Engineer: What surface does the binder cover on this bacterial ester cyclase?

Analyst: A patch of helices and loops, with greasy side chains bordered by polar ones. The structures and every effect on binding come from computation, not measurement.

Engineer: The target is: MNTENNKIIVKHFVDAHNRQDLKKLGELLAPDFKAHLTGMDQPLNREGYLQGVRIAHQAFSNLIFTIQDLIAEGEKVVAKIQAQGKHTGEYMGIKPTGNLVKFDGIIIRRIVDGKVIEECQTDDHLSLLRQIGEMPKGL

The starting minibinder is: SRFDFAAFAASPFPFSPLLPYMTPKQRKMYKEFQARMNKLISNGLDVDSEEAKKERQEFADKFEKEN

Predicted starting complex, target first:
């Protein structure tokens, strides 16, 4: 019934992220929102997630996420996202390089009553790290 | 060119690509630290605050010393 509406919510969310509109992002997140981090037992809540958005834009200037594909079923929307930006702030202990970066990610969001209630994602972090610094051999 | 693994482990960003390369001790330290920081941040600690920076530096120092 509302898979197309759920896709629209995700489009608005990505647009607000690109504009660094933390107020709009907060309005699109459910009060009990949880962001699940790979390998961690404790998710971020809405406040922690919004701080994460802020520091991502501090690490990369002109950070833009482009939706490359959207698939929705039930309450879930899967987005294939490409991120682009310039490495102008500290990221993962790596001082700014000035490099232009581009990497892909898959983000699954669950939408209930027009709000994002859960998120998990996987990104091509190794590609990003190689673009802004060399990984040690064996990684 | 030298990768600072302790600074990486203390970063406020997720580390999913490096978890498989951590020893069990390193994973335990990392997960406990990041869970504590996520709780503090969720309760209103500003990730850019001097308190948060101090916590990350102390963890990076401990991580390096013990590994």
């Amino acid at each position: 019934m509302n898979t197309e509406n759920n896709k629209i919510i995700v489009k608005h969310f990505v647009d607000a992220h690109n504009r660094q509109d933390l107020k709009k992002l907060g309005e699109l997140l459910a009060p009990d929102f949880k962001a699940h981090l790979t390998g961690m037992d404790q998710p971020l809540n809405r406040e922690g997630y919004l701080q994460g958005v802020r520091i991502a834009h501090q690490a990369f200037s002109n950070l833009i996420f482009t939706i490359q594909d959207l698939i929705a079923e039930g309450e879930k929307v899967v987005a294939k996202i490409q991120a682009q930006g310039k490495h102008t702030g500290e990221y993962m202990g790596i001082k700014p390089t000035g490099n232009l970066v581009k990497f892909d990610g898959i983000i699954i969001r669950r939408i209930v009553d027009g709000k994002v209630i859960e998120e998990c994602q996987t990104d091509d972090h190794l590609s990003l790290l190689r673009q802004i610094g060399e990984m040690p051999k064996g990684l | 060119s030298r990768f600072d693994f302790a600074a990486f482990a203390a970063s406020p960003f997720p580390f999913s690509p490096l978890l498989p390369y951590m020893t069990p001790k390193q994973r335990k330290m990392y997960k406990e630290f990041q869970a504590r920081m996520n709780k503090l941040i969720s309760n209103g600690l500003d990730v850019d605050s001097e308190e948060a920076k101090k916590e990350r530096q102390e963890f990076a120092d401990k991580f390096e010393k013990e590994n």

Answer with up, down or flat: how does F to Y at position 13 affect binding?

Analyst: Down, by prediction. The binder's loop residue F13 rests on target I55. With tyrosine there is no reliable pose, perhaps because its hydroxyl suits this greasy spot poorly.

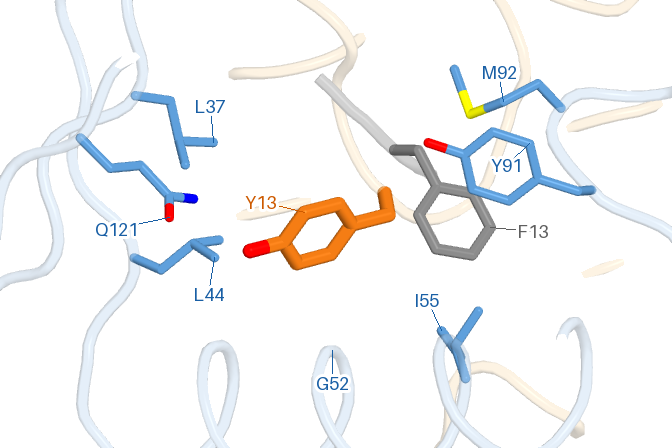
F to Y at position 13 near target I55 and M92, with the old side chain gray, the new one orange and target residues blue. In every panel, a dashed line is a polar contact in that particular model; the description keeps to bonds found in a majority of the models.

Engineer: Could S to G at position 11, P to V at 17 and D to L at 46 cost the binder some grip?

Analyst: Yes, the predicted grip loosens sharply, leaving the pose uncertain. Originally, binder S11 lies on target M92, P17 on target H125 and L126, and D46 forms a salt bridge with target R54. Leucine cannot pair charges, but any of the three could be responsible.

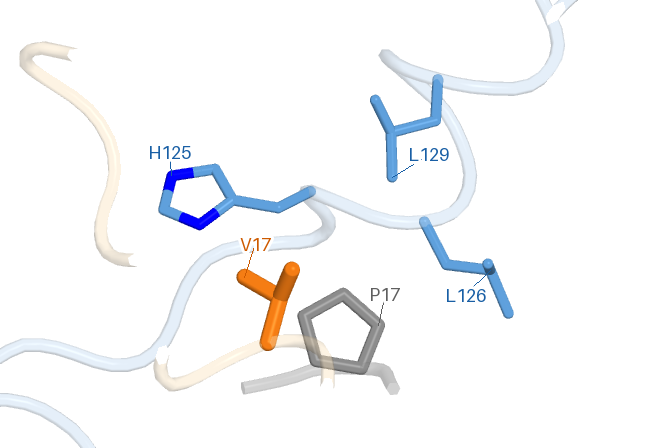
P to V at position 17, with target H125, L126 and L129.

Engineer: My colleague thinks A to V at position 7, K to T at 31 and S to P at 42 weaken binding. True?

Analyst: Yes, greatly, in the prediction, with no dependable pose. Binder A7 only grazes target G93, but K31 leans on target M40 and S42 hydrogen-bonds to target N45. Proline removes that hydroxyl and may distort the third helix.

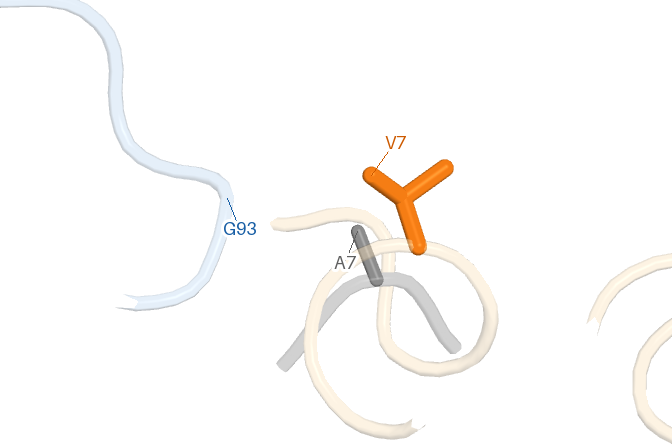
A to V at position 7, with target G93.

Engineer: Do Y to V at position 21 and V to D at 47 push affinity up or down?

Analyst: Far down, as modelled, and placement becomes unclear. Binder Y21 contacts target L139, while V47 sits against target Q51 and I55. Shrinking the first and charging the second could both spoil packing.

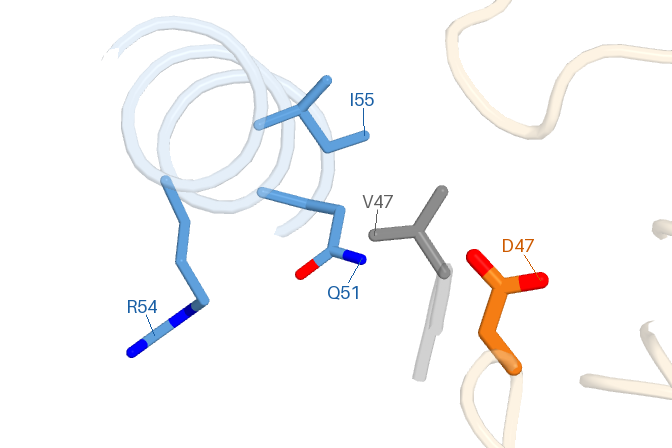
V to D at position 47, with target Q51, R54 and I55.

Engineer: What do P to W at position 12 and F to W at 15 do to affinity?

Analyst: Nothing meaningful, by prediction. In this binder loop, P12 skims target I55, whereas W12 covers target L44, G52 and I55. Position 15 trades target M92 for D123 and H125, and binder F8 loses target L129. Gains and losses may cancel.

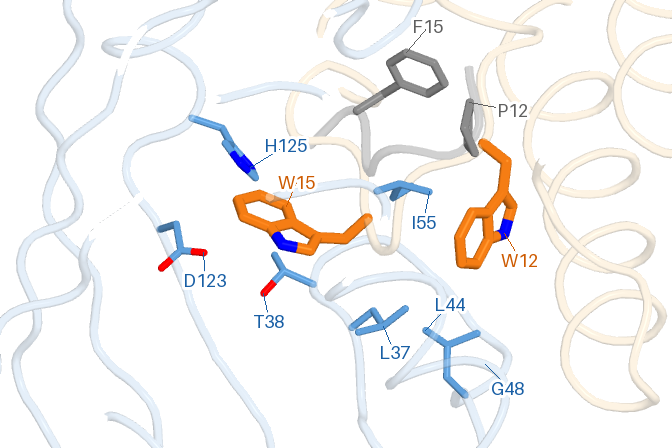
P to W at position 12 and F to W at 15, the old binder overlaid on the new pose, with target L44, I55, D123 and H125.

Engineer: Does A to Y at position 35 give better affinity?

Analyst: No, predicted affinity is about equal. This third-helix position goes from brushing target Q42 to resting on it, and binder F15 gains target L37 and T38. The extra contact brings no evident benefit.

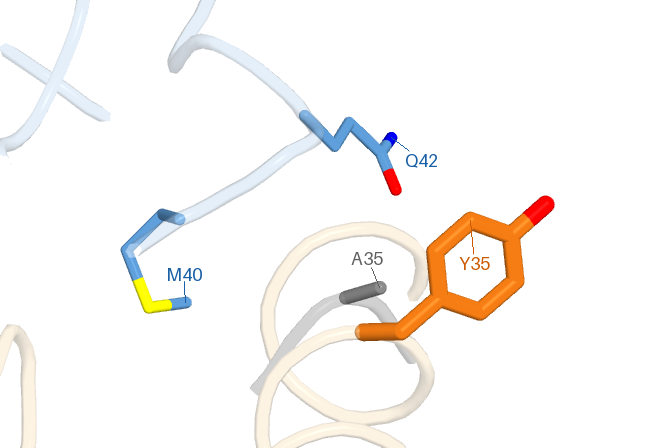
A to Y at position 35, with target M40 and Q42.

Engineer: Up, down or flat for F to L at position 3?

Analyst: Down, computationally, without a trustworthy pose. Binder F3, in the opening loop, lies against target M135 and P136. Leucine is also hydrophobic, so the ring's breadth may matter.

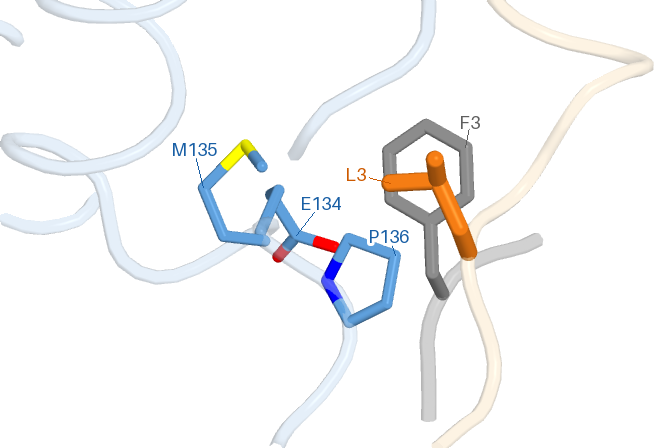
F to L at position 3, with target E134, M135 and P136.

Engineer: Could F to E at position 3, P to F at 14 and Y to W at 30 loosen the grip?

Analyst: Yes, the modelled grip is far looser and the pose unresolved. The binder loses its F3 ring again and the rigid P14 against target L37, while enlarging Y30, which hardly reaches target M40. Their separate costs are unknown.

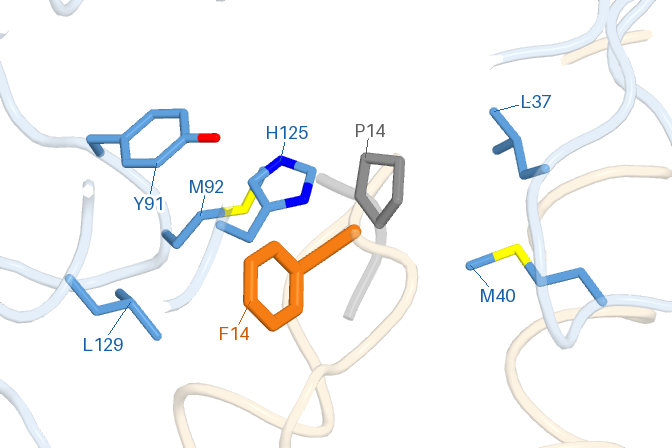
P to F at position 14, with target L37, M40 and M92.

Engineer: Would a colleague be right that F to M at position 8 binds more poorly?

Analyst: No, it is predicted to bind more strongly and becomes the best design so far. In the binder's first helix, F8 contacts target M92 and L129, while M8 contacts target I94 and L129. A flexible chain may fit this hydrophobic patch better than a rigid ring.

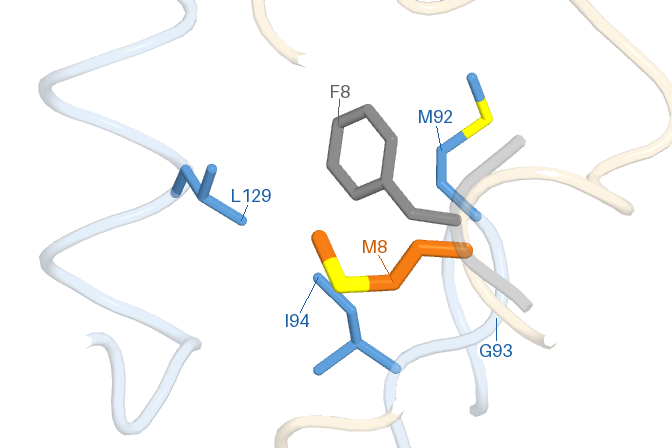
F to M at position 8, with target M92, I94 and L129.

Engineer: With M8 kept, which way do F to M at position 13, Y to I at 21 and I to K at 41 push affinity?

Analyst: Steeply down, by prediction, with no convincing pose. Binder F13 now nestles among target L44, Q51, G52, I55 and M92, and Y21 meets target L139. Both rings go, and a charge replaces I41 at the fringe of target G48 and Q51. Lost hydrophobic packing is a plausible cause.

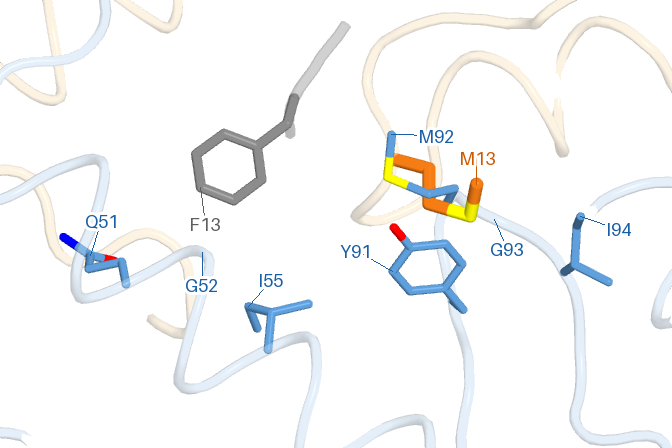
F to M at position 13, the variant overlaid on the earlier pose, with target Q51, G52, I55 and M92.

Engineer: What does Y to F at position 21 alone do?

Analyst: Predicted affinity holds steady. This second-helix residue leaves target L139 and just brushes target L126, so neither its hydroxyl nor that contact seems essential.

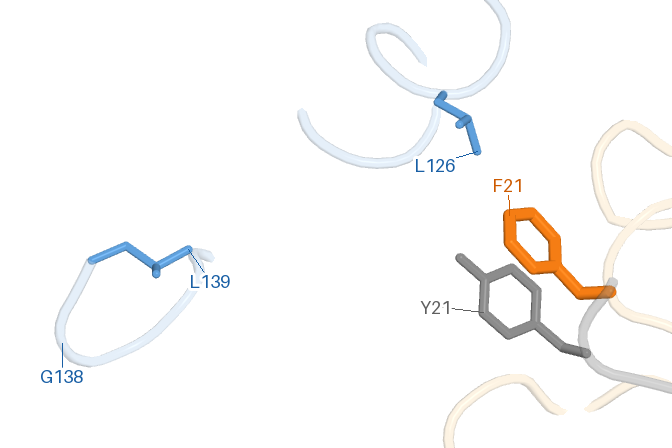
Y to F at position 21, with target L126 and L139.

Engineer: Do F to Y at position 15, P to H at 17 and Y to L at 21 beat the best design so far?

Analyst: No, computed affinity is much poorer. Binder Y15 keeps target M92 and H125, loses L129 and gains a hydrogen bond to Y91. Binder H17 still meets target H125, and L21 target L139. These modest shifts do not explain the drop.

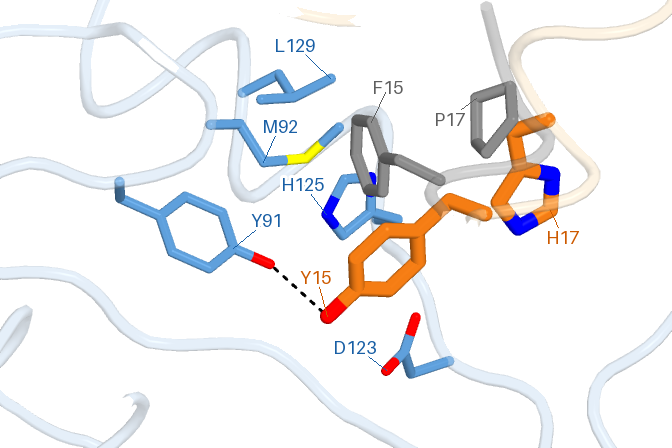
F to Y at position 15 and P to H at 17, with target Y91, M92, H125 and L129.

Engineer: Up, down or flat for F to Y at position 13, now alongside M8?

Analyst: Down again, as predicted. Binder Y13 keeps target L44, G52 and I55 and hydrogen-bonds to the backbone of G48 and G52, but loses Q51 and M92. Those bonds may not repay the cost of stripping water from the hydroxyl.

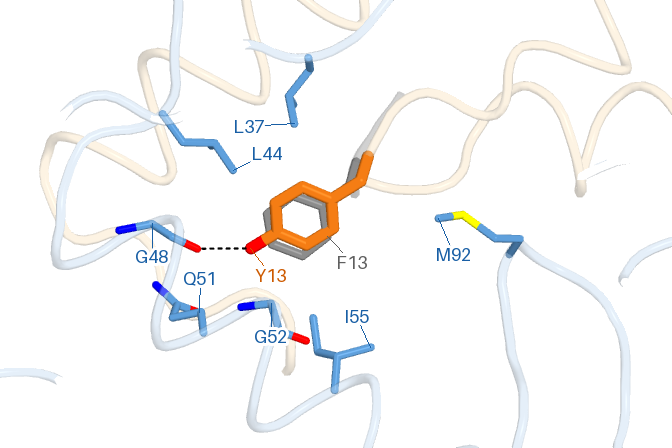
F to Y at position 13, with target L44, G48, G52 and I55.

Engineer: Could N to F at position 38 cost some grip?

Analyst: Yes, the predicted grip loosens. From the third helix, binder N38 hydrogen-bonds to the backbone of target Q42 and P43. Phenylalanine spreads over those and target L37, M40 and L44, but cannot make such bonds. This loop apparently prefers a polar partner.

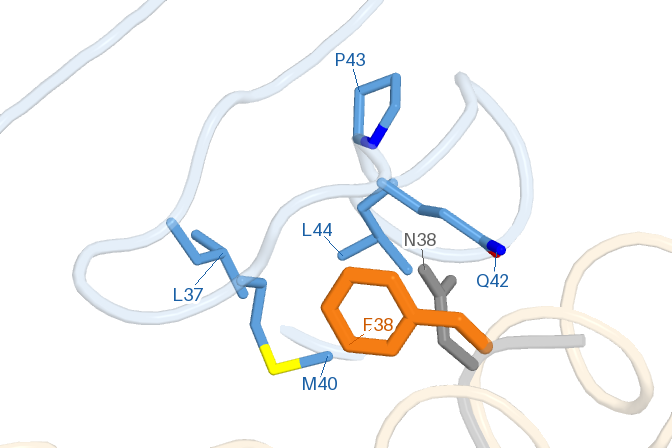
N to F at position 38, with target M40, Q42, P43 and L44.

Engineer: My colleague expects poorer binding from A to S at position 10, S to L at 11 and P to F at 14. Do you?

Analyst: Yes, far poorer in the model, with no settled pose. Binder A10 has no lasting contact, but S11 meets target M92, and P14 target L37 and M40. Bulkier residues may crowd the loop, though neither is tried alone.

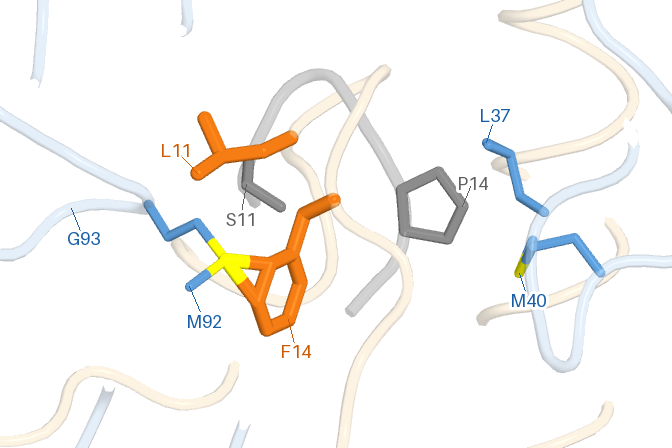
P to F at position 14 and S to L at 11, with target L37, M40 and M92.

Engineer: Do K to E at position 39, S to N at 42 and D to E at 48 move affinity up or down?

Analyst: Up, by prediction, giving a new best design so far. Binder N42 keeps serine's backbone bond to target N45, adds bonds to the backbone of P43 and N45, and packs against L44. Binder E48 retains the salt bridge to target R54 and reaches I55 and Q58. Binder E39, previously out of contact, grazes target Q42. Longer polar side chains may help, though binder N38 loses a bond and the credit cannot be divided.

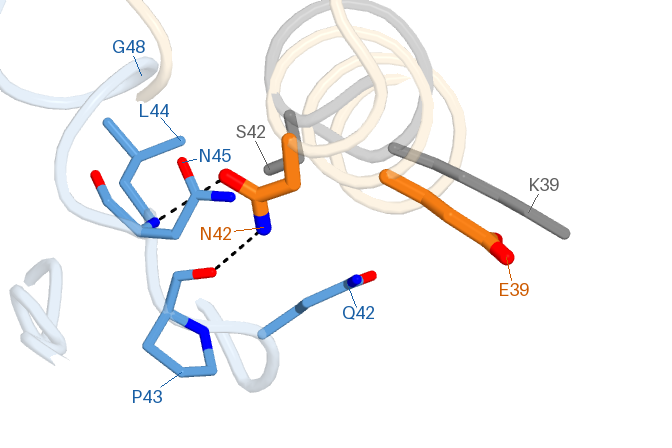
S to N at position 42 and K to E at 39, with target Q42, P43, L44 and N45.

Engineer: Keeping those, what do R to K at position 27, N to S at 42 and V to I at 47 do?

Analyst: They lower predicted affinity greatly. Binder position 27 stays clear of the target, and I47 adds target I55 to its Q51 contact. Binder S42 still bonds to target N45 but loses P43 and L44, a possible cause amid other shifting contacts.

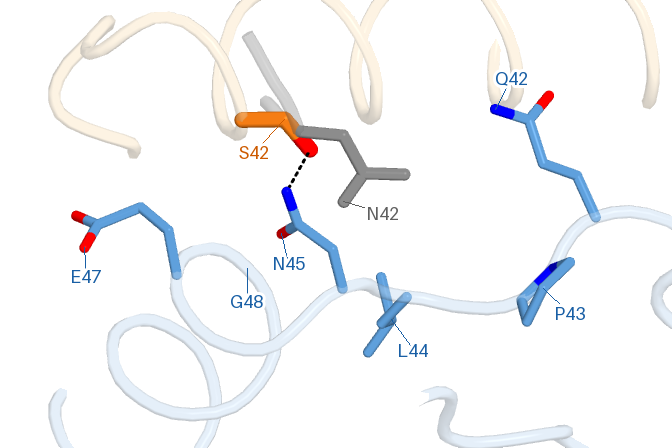
N to S at position 42, with target P43, L44 and N45.

Engineer: Do P to S at position 17 and N to Q at 42 give better affinity?

Analyst: No, expected affinity is far poorer and the pose doubtful. Serine removes the binder's ring from target M92 and H125, while glutamine may overshoot the target backbone at P43 and N45. Either could be costly.

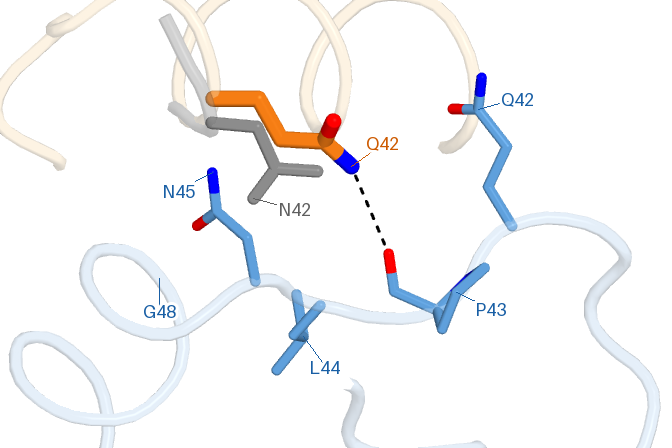
N to Q at position 42, with target P43, L44 and N45.

Engineer: Up, down or flat for S to G at position 16 and E to Q at 48?

Analyst: Up, by prediction, and both are kept. Binder Q48 replaces the salt bridge to target R54 with a hydrogen bond, retaining I55 and Q58, so charge there seems dispensable. Position 16 shifts its faint contact from target M92 to T38 and M40. Glycine may let the chain resettle, as binder S11 gains a bond to the target M92 backbone, but neither substitution is isolated.

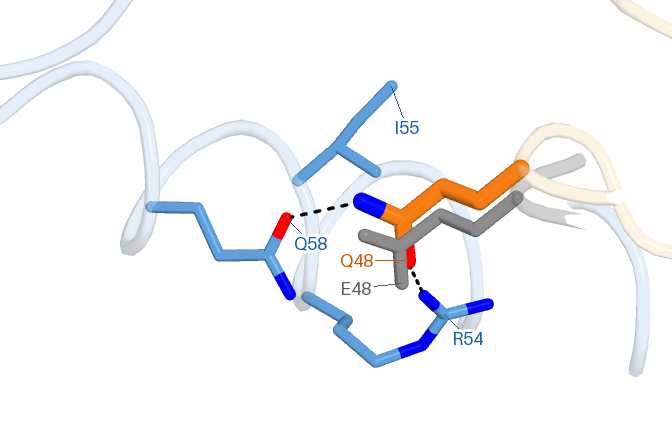
E to Q at position 48, with target R54, I55 and Q58.

Engineer: Which design is best overall?

Analyst: That one, with M8, G16, E39, N42 and Q48. Its interface is confidently modelled, and it is predicted to bind far better than the start: SRFDFAAMAASPFPFGPLLPYMTPKQRKMYKEFQARMNELINNGLDVQSEEAKKERQEFADKFEKEN

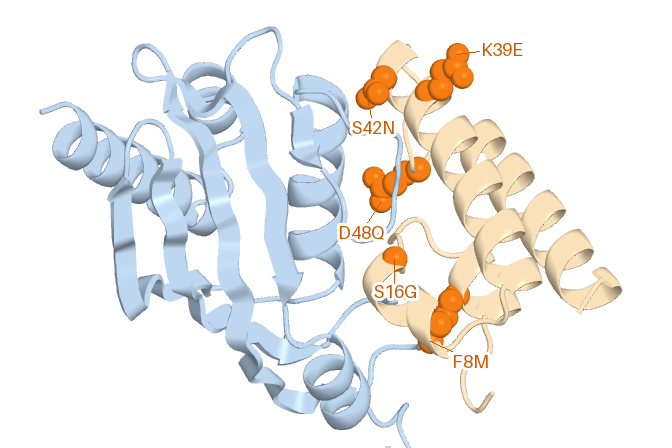
The final complex, target pale blue and binder pale orange, with side chains that differ from the start as orange spheres.

Engineer: So what does this target want?

Analyst: Against target I55, M92 and L129, the predictions favor hydrophobic binder residues: phenylalanine at 3 and 13, and methionine at 8. With less certainty, since these change only in groups, they favor keeping P14, P17 and V47.

Along target Q42 to N45, they favor hydrogen-bonding amides, with asparagine at binder positions 38 and, tentatively, 42. Near target R54 and Q58, a long polar side chain at 48 appears suitable, alongside the binder's D46 salt bridge.

They disfavor leucine at 3, tyrosine at 13 and phenylalanine at 38. Extra bulk at 12, 15 or 35 brings no predicted gain in the variants tried, so touching more of the target is not enough.